Target, the RES domain-containing protein from Massilia: MRLWRIEQRKYALDKRCIGTTQFGGRWNPVGSPALYSSTSISLCALEKFVHLGFAPLPPLVLIAVDIPDSASIYVPNREDLPAGWDTLPTSRSAQAFGGAWIAAVTELAMKVPSVVVPEENNVVLNARHATYNRVRLSVAREFSFDKRLFEHA

Starting nanobody (VHH), numbered sequentially along the chain: QVQLVESGGGLVQAGGSLRLSCAASRRIYYGVTMAWFRQAPGKEREFVAKIDWSSGITTYGDSVKGRFTISRDKGKNTVYLQMDSLKPEDTAVYYCAAGPALLARNTETSYEYWGQGTQVTVSS

Structure prediction before any mutation:
Amino acid sequence: MRLWRIEQRKYALDKRCIGTTQFGGRWNPVGSPALYSSTSISLCALEKFVHLGFAPLPPLVLIAVDIPDSASIYVPNREDLPAGWDTLPTSRSAQAFGGAWIAAVTELAMKVPSVVVPEENNVVLNARHATYNRVRLSVAREFSFDKRLFEHA
Amino acid sequence: QVQLVESGGGLVQAGGSLRLSCAASRRIYYGVTMAWFRQAPGKEREFVAKIDWSSGITTYGDSVKGRFTISRDKGKNTVYLQMDSLKPEDTAVYYCAAGPALLARNTETSYEYWGQGTQVTVSS
Repeated sequence: MRLWRIEQRKYALDKRCIGTTQFGGRWNPVGSPALYSSTSISLCALEKFVHLGFAPLPPLVLIAVDIPDSASIYVPNREDLPAGWDTLPTSRSAQAFGGAWIAAVTELAMKVPSVVVPEENNVVLNARHATYNRVRLSVAREFSFDKRLFEHA
Repeated sequence: QVQLVESGGGLVQAGGSLRLSCAASRRIYYGVTMAWFRQAPGKEREFVAKIDWSSGITTYGDSVKGRFTISRDKGKNTVYLQMDSLKPEDTAVYYCAAGPALLARNTETSYEYWGQGTQVTVSS
């Protein structure tokens, strides 16, 4: 199963999840290691775009994330998701939900709705799971956003 | 690399108003939260207000809710703090801060960049 990330070139192949462990993410609290990915390149690009901070942009690359076809995947129903999981900019309930899942070490992956495109999914990988060492990262190509995305400010 | 520059501080009578500004030296895209903190002499730095750059969603400290308004001008890379009904206990150095929106909490450790501060003094 192939998933996608867009990240700075210098961190492209780093599986240690240092950033998400140190700072947390939507679905992981501080101290819980997680690797974030998207089911499509287009969703991955939108997710990266809305999280861009300050200019100038660092060099970015498109990363293929390959997980074993036998990988265990948790797919919570919308009714199982905590209230406020989609709150902007962050969600304490989503962090707590993901933290409990990471600590349980039950599946390699969790497939969750995107806040950006709720009909589509992001995939969170539990770096504590025994099969995480079988996750493969590879640089597919250099990535840049179409310049027209920045011209309408 | 990113510099935040506060302005608009000064001396004001109790019940008066001031507007603080904070300009960022780099273009702000989307995944940034801007915040105001303040520090009175002998006290710890206190959260005042924050605004999510993209959505405009705001959060206020309890001591300023209803009196202070945070806003932003995306075209100028600037965040504002409109301070109304000022009290002597609002006397402090006011700091602008910026950090990743995903990490945006009401604590100073959530913010990566800080301005040098601007003094606000409210006389009785």

All structures and effects described here come from computation, and none has been measured experimentally.

## Mutant 1: R27S, L103Y

In the starting design, Arg27 of CDR1 pairs its backbone with that of target Ala55 and hydrogen-bonds to the backbone of target Phe150. Leu103 of CDR3 rests against target Phe23. Replacing them with serine and tyrosine gives a poorer predicted binder. The mutant cannot be placed reliably on the target, so its contacts are unknown. Serine lacks arginine's reach and charge, and tyrosine adds bulk and a hydroxyl, but either substitution could be responsible.

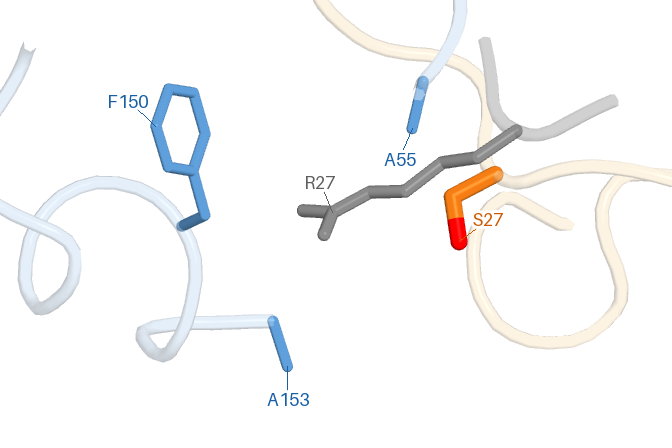
R27S near target Ala55, Phe150 and Ala153, with the old side chain in gray, the new one in orange and target residues in blue. These views use one predicted model apiece and draw its polar contacts as dashes; the text goes by what most predictions agree on, which may be fewer bonds.

## Mutant 2: R27D

Arg27, the binder's link to target Ala55 and Phe150, alone becomes aspartate. Predicted binding is weaker, and no dependable binding geometry emerges. Aspartate can still offer its backbone to Ala55, so the cost probably lies in exchanging a long, positive hydrogen-bond donor for a short, negative acceptor.

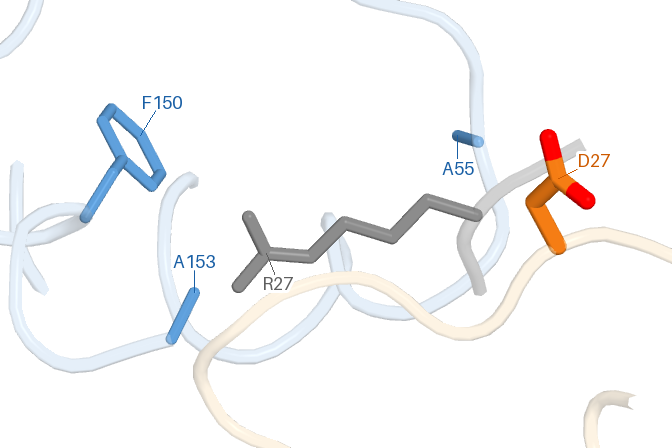
R27D with target Ala55, Phe150 and Ala153.

## Mutant 3: G31W, S55N, L103T

Gly31 of CDR1 forms backbone hydrogen bonds with target Val50 and Leu52, Ser55 of CDR2 has no lasting contact, and Leu103 lies on target Phe23. The predicted effect of the three substitutions is negative, and the mutant's position on the target is uncertain. Tryptophan may be too large where the backbones approach so closely, and threonine offers Phe23 less hydrophobic surface, though neither idea is tested separately.

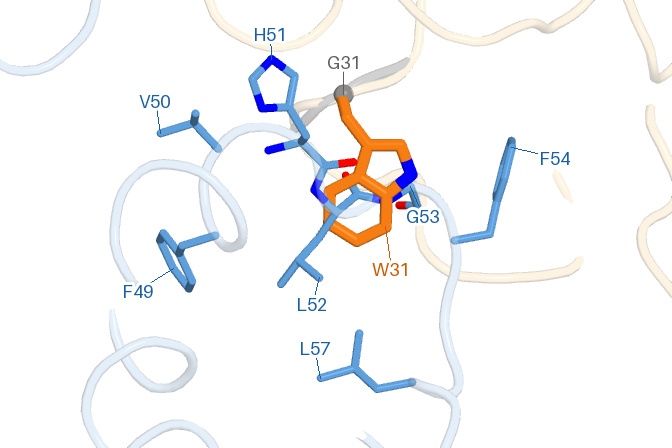
G31W, overlaid on the parent's pose, among target Phe49, Val50, His51, Leu52, Gly53, Phe54 and Leu57.

## Mutant 4: D52G

Asp52 of CDR2 sits against target Pro89, and glycine removes its side chain altogether. This mutant is predicted to bind worse and has no trustworthy pose. The lost contact may matter, or glycine may loosen CDR2. The starting design remains the parent.

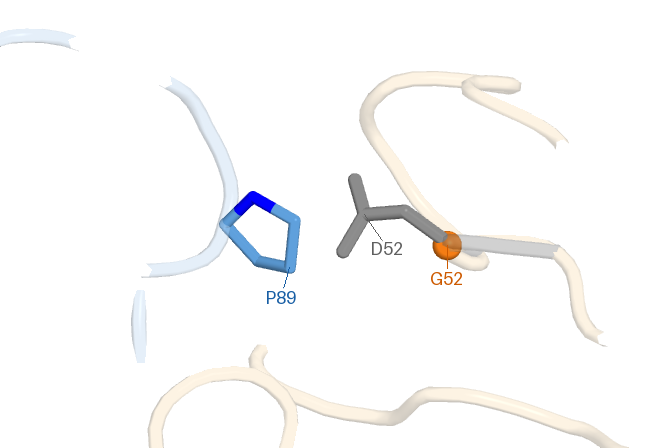
D52G, overlaid on the parent's pose, beside target Pro89.

## Mutant 5: Y30W, L102Q

Tyr30 of CDR1 lies against target Phe49 and Val50 and makes a backbone hydrogen bond with target Leu52. Leu102 of CDR3 touches target His51. With tryptophan and glutamine in their places, predicted binding is far stronger, and the mutant becomes the parent.

Trp30 keeps the tyrosine's contacts, extends its packing to Leu52, Phe150 and Ala153, and hydrogen-bonds to the Phe49 backbone. Gln102 stays against His51. The larger indole ring probably fills this hydrophobic patch more fully while supplying a hydrogen-bond donor. The visible changes center on Trp30, but the contributions of the two substitutions cannot be separated.

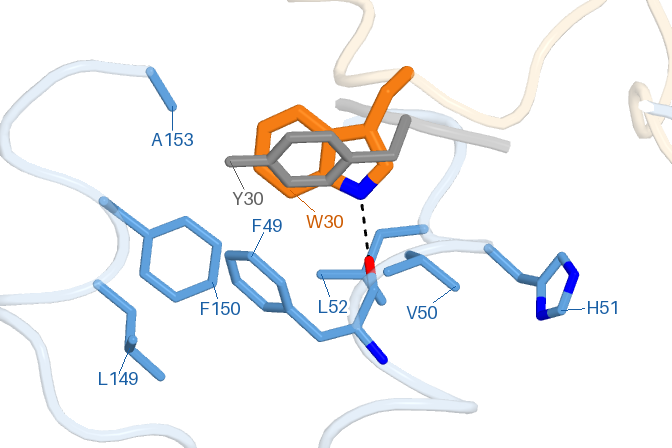
Y30W with target Phe49, Val50, His51, Leu52, Leu149, Phe150 and Ala153.

## Mutant 6: E108D

Glu108 of CDR3 has no persistent contact with the target. Shortening it to aspartate leaves predicted binding essentially unchanged, and the parent is kept. Asp108 is also out of contact, although binder Leu103 now reaches target Gly24. A neutral result is reasonable for a substitution that preserves charge away from the interface.

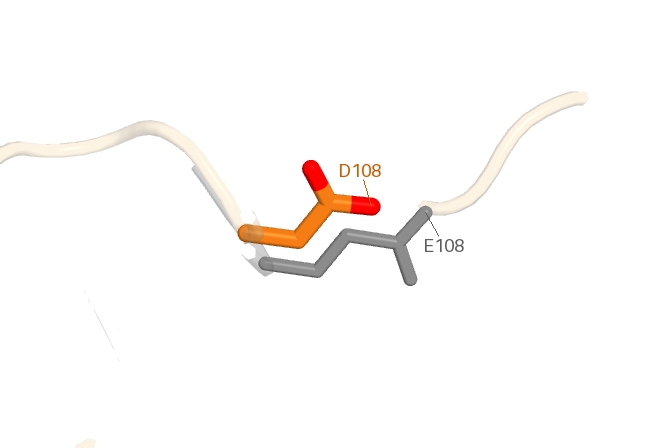
E108D, with no target residue near enough to show.

## Mutant 7: R105E

Arg105 of CDR3 hydrogen-bonds to the backbone of target Phe23 in the parent. The predicted effect of reversing its charge is neutral, so the substitution is not retained. Glu105 gives up that bond but lies against target Arg92 and forms a salt bridge with it, while binder Leu103 again reaches Gly24. One polar interaction may simply offset the other.

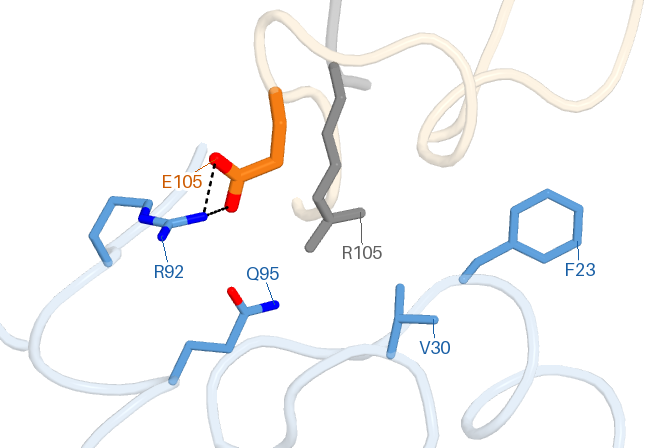
R105E with target Phe23, Val30, Arg92 and Gln95.

## Mutant 8: T109A

Thr109 of CDR3 only grazes target Phe23. The alanine mutant is predicted to bind about as well as the parent, which stays in place. Ala109 makes the same marginal contact, suggesting that the threonine hydroxyl and branching add little.

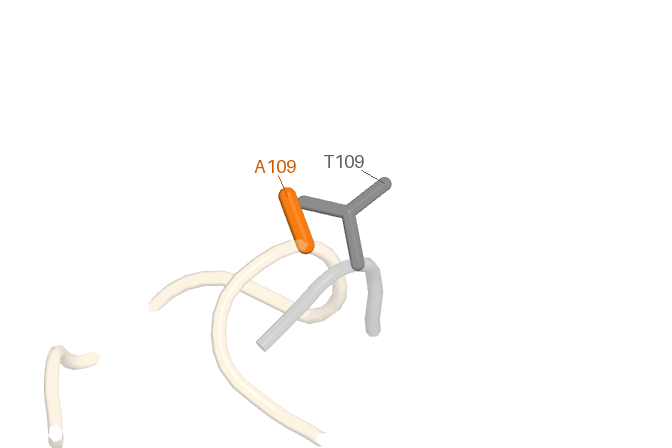
T109A, with no target residue within drawing range.

## Mutant 9: L103F

Leu103, which packs against target Phe23, becomes phenylalanine. The result is a better predicted binder and the new parent. Phe103 contacts both Phe23 and Gly24. Its broad, nonpolar ring plausibly covers the aromatic side chain and the adjoining glycine better than leucine does. Tyrosine and threonine appeared here only alongside other substitutions, so mutant 1 is no firm evidence against an aromatic residue.

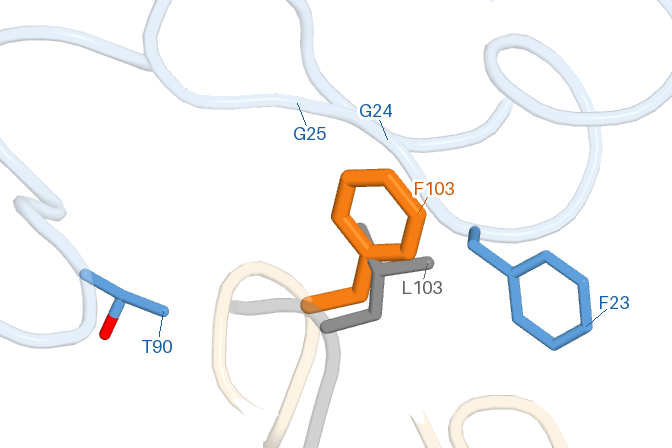
L103F with target Phe23, Gly24, Gly25 and Thr90.

## Mutant 10: R27D, E108D

In the current parent, Arg27 makes its backbone hydrogen bond with target Ala55, and Glu108 stays clear of the target. With aspartate at both positions, predicted binding is much weaker and the complex cannot be modelled with confidence. Since E108D alone was neutral and R27D alone was unfavorable in earlier parents, position 27 is the likelier cause.

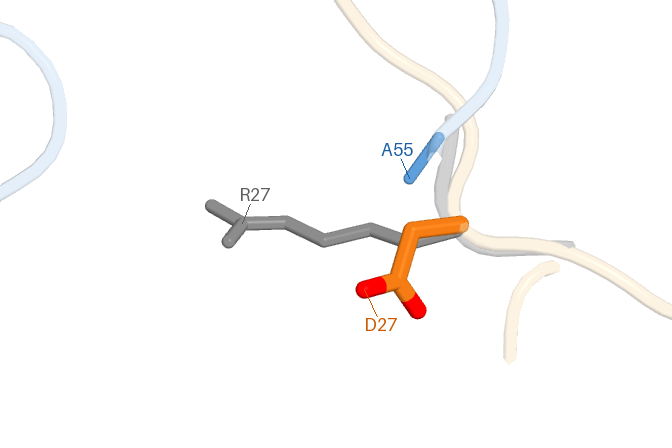
R27D, overlaid on the parent's pose, next to target Ala55.

## Mutant 11: R27D, S54G, E108D

The same pair is joined by a glycine in place of CDR2 Ser54. Of the three original residues, only Arg27 holds a steady contact, with target Ala55. The mutant is a poorer predicted binder than the parent.

Asp27 preserves the backbone bond to Ala55, and binder Gly54 and Asp108 remain out of contact. Binder Tyr29 picks up target Leu57, but Trp30 loses its backbone bond to target Leu52. This suggests that the side chain at 27 may influence how the rest of CDR1 sits. The contacts do not explain why the penalty is milder than in mutant 10.

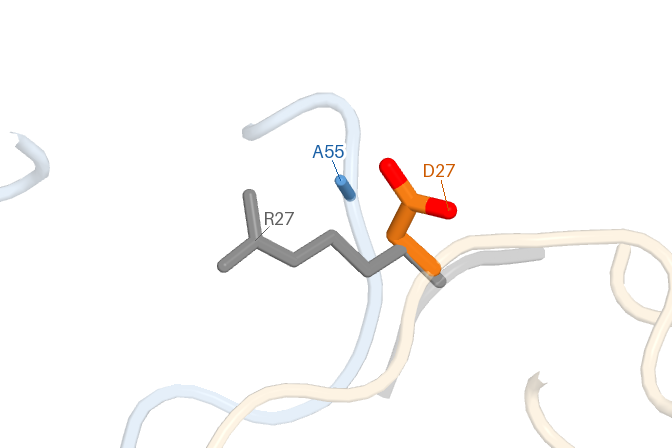
R27D beside target Ala55.

## Mutant 12: R27D, S55G

Arg27, backbone-bonded to target Ala55, again becomes aspartate, and the noncontacting binder Ser55 becomes glycine. The predicted effect is strongly negative, with no reliable placement on the target. A contribution from S55G cannot be excluded, but every mutant carrying Asp27 has fallen below its parent. The design from mutant 9 remains the parent.

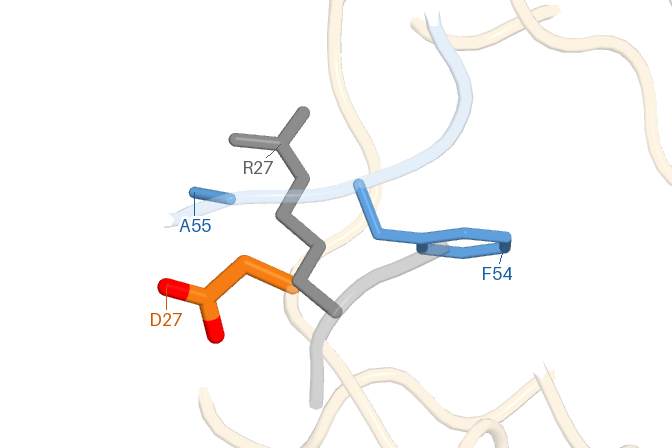
R27D with target Phe54 and Ala55.

## Mutant 13: Y29L, T109L, Y111G

Tyr29 of CDR1 lies along target Leu52, Gly53, Phe54 and Ala55, touches Phe150, and forms a backbone hydrogen bond with Gly53. In CDR3, Thr109 skims target Phe23 and Tyr111 makes no stable contact. The triple mutant is predicted to bind better and is carried forward.

Leu29 keeps all of the tyrosine's contacts except Phe150, so an aromatic ring appears unnecessary here. Leu109 has no steady contact, and Gly111 just brushes Phe23. Elsewhere, binder Pro100 gains packing against Phe23, and Gln102 against target Gly25 and Thr90. The binder also loses the backbone bond from Trp30 to Leu52, the contact of Ala98 with Phe54, and a hydrogen bond from Gln102 to His51. Removing Tyr111 may let CDR3 settle differently, but no single substitution can be credited.

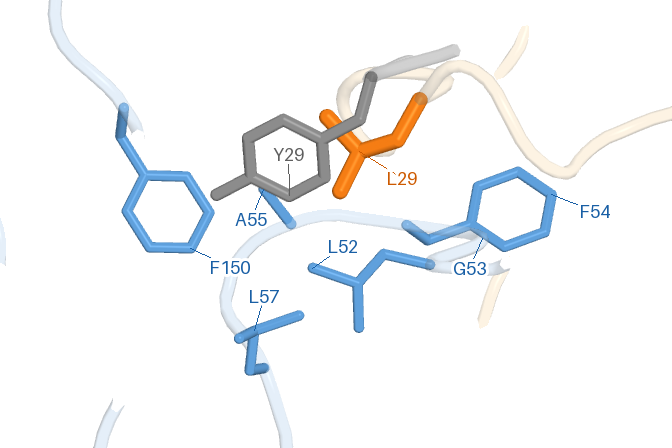
Y29L with target Leu52, Gly53, Phe54, Ala55, Leu57 and Phe150.

## Mutant 14: R26T, L29S, Q102L

Arg26 of CDR1 leans on target Phe54, and Leu29 covers the target loop from Leu52 to Ala55. Gln102 now packs against target Gly24, Gly25 and Thr90, with hydrogen bonds to the Gly25 backbone and to Gln95. This mutant is a far poorer predicted binder, and its binding mode is unresolved. Threonine and serine offer less surface for packing, and leucine cannot make side-chain hydrogen bonds. Any of these losses could contribute.

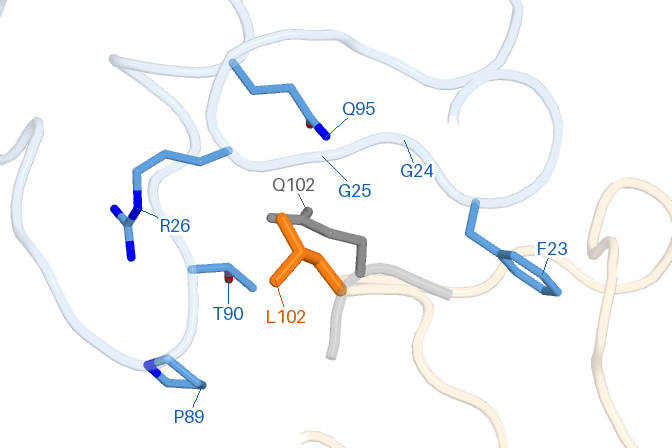
Q102L, overlaid on the parent's pose, with target Phe23, Gly24, Gly25, Arg26, Pro89, Thr90 and Gln95.

## Mutant 15: R26K, G31D, A101P

Binder Arg26 contacts target Phe54, Gly31 makes a backbone hydrogen bond with target Leu52, and Ala101 of CDR3 lightly touches target Pro89 and Thr90. The three substitutions produce no appreciable change in predicted binding, and the parent is retained.

Lys26 spans Phe54, Ala55 and Pro56. Asp31 keeps the backbone bond and adds packing and a hydrogen bond with His51, while Pro101 rests on Pro89. Binder Trp30 gains hydrogen bonds to the Val50 and Leu52 backbones, and Gln102 loses its packing against Gly25. The added contacts bring no net benefit, perhaps because burying polar groups has its own cost. Position 31 evidently can accommodate a small side chain.

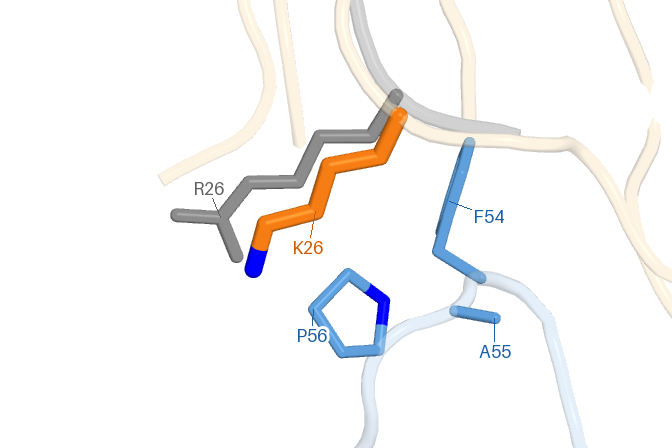
R26K with target Phe54, Ala55 and Pro56.

## Resulting design and target preferences

The best design is mutant 13, which carries Y29L, Y30W, L102Q, L103F, T109L and Y111G. It has a confidently modelled interface and is predicted to bind far better than the starting nanobody.

Final sequence: QVQLVESGGGLVQAGGSLRLSCAASRRILWGVTMAWFRQAPGKEREFVAKIDWSSGITTYGDSVKGRFTISRDKGKNTVYLQMDSLKPEDTAVYYCAAGPAQFARNTELSGEYWGQGTQVTVSS

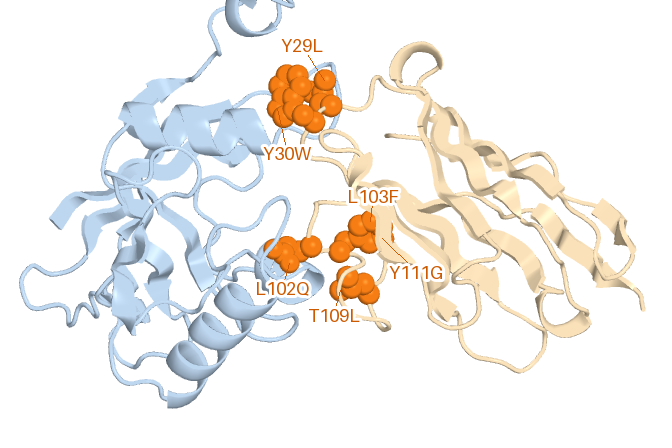
The final complex, with the target in pale blue, the binder in pale orange and side chains that differ from the start as orange spheres.

The predictions favor a CDR1 that runs along the target's Leu52 to Ala55 loop, with backbone hydrogen bonds from binder positions 27, 29 and 31. Around these bonds, binder Val2, Arg26, Ile28, Leu29, Val32 and Tyr113 gather on target Phe54. The preferred side chains are arginine at 27, a long one such as arginine or lysine at 26, a hydrophobic one at 29, and a small one at 31. Tryptophan at 30 suits the patch formed by Phe49, Val50, Leu52 and Phe150.

In CDR3, the models favor phenylalanine at 103 against target Phe23, and glutamine at 102 within hydrogen-bonding reach of Gly25 and Gln95. In CDR2, they favor keeping Asp52 against Pro89. Positions 105, 108 and 109 appear tolerant of the substitutions tried.

The clearest substitution to avoid is aspartate at 27, followed by glycine at 52. Serine at 27 or 29, threonine at 26, tryptophan at 31, a return to leucine at 102, and tyrosine or threonine at 103 are also suspect, although each was tried only in combination.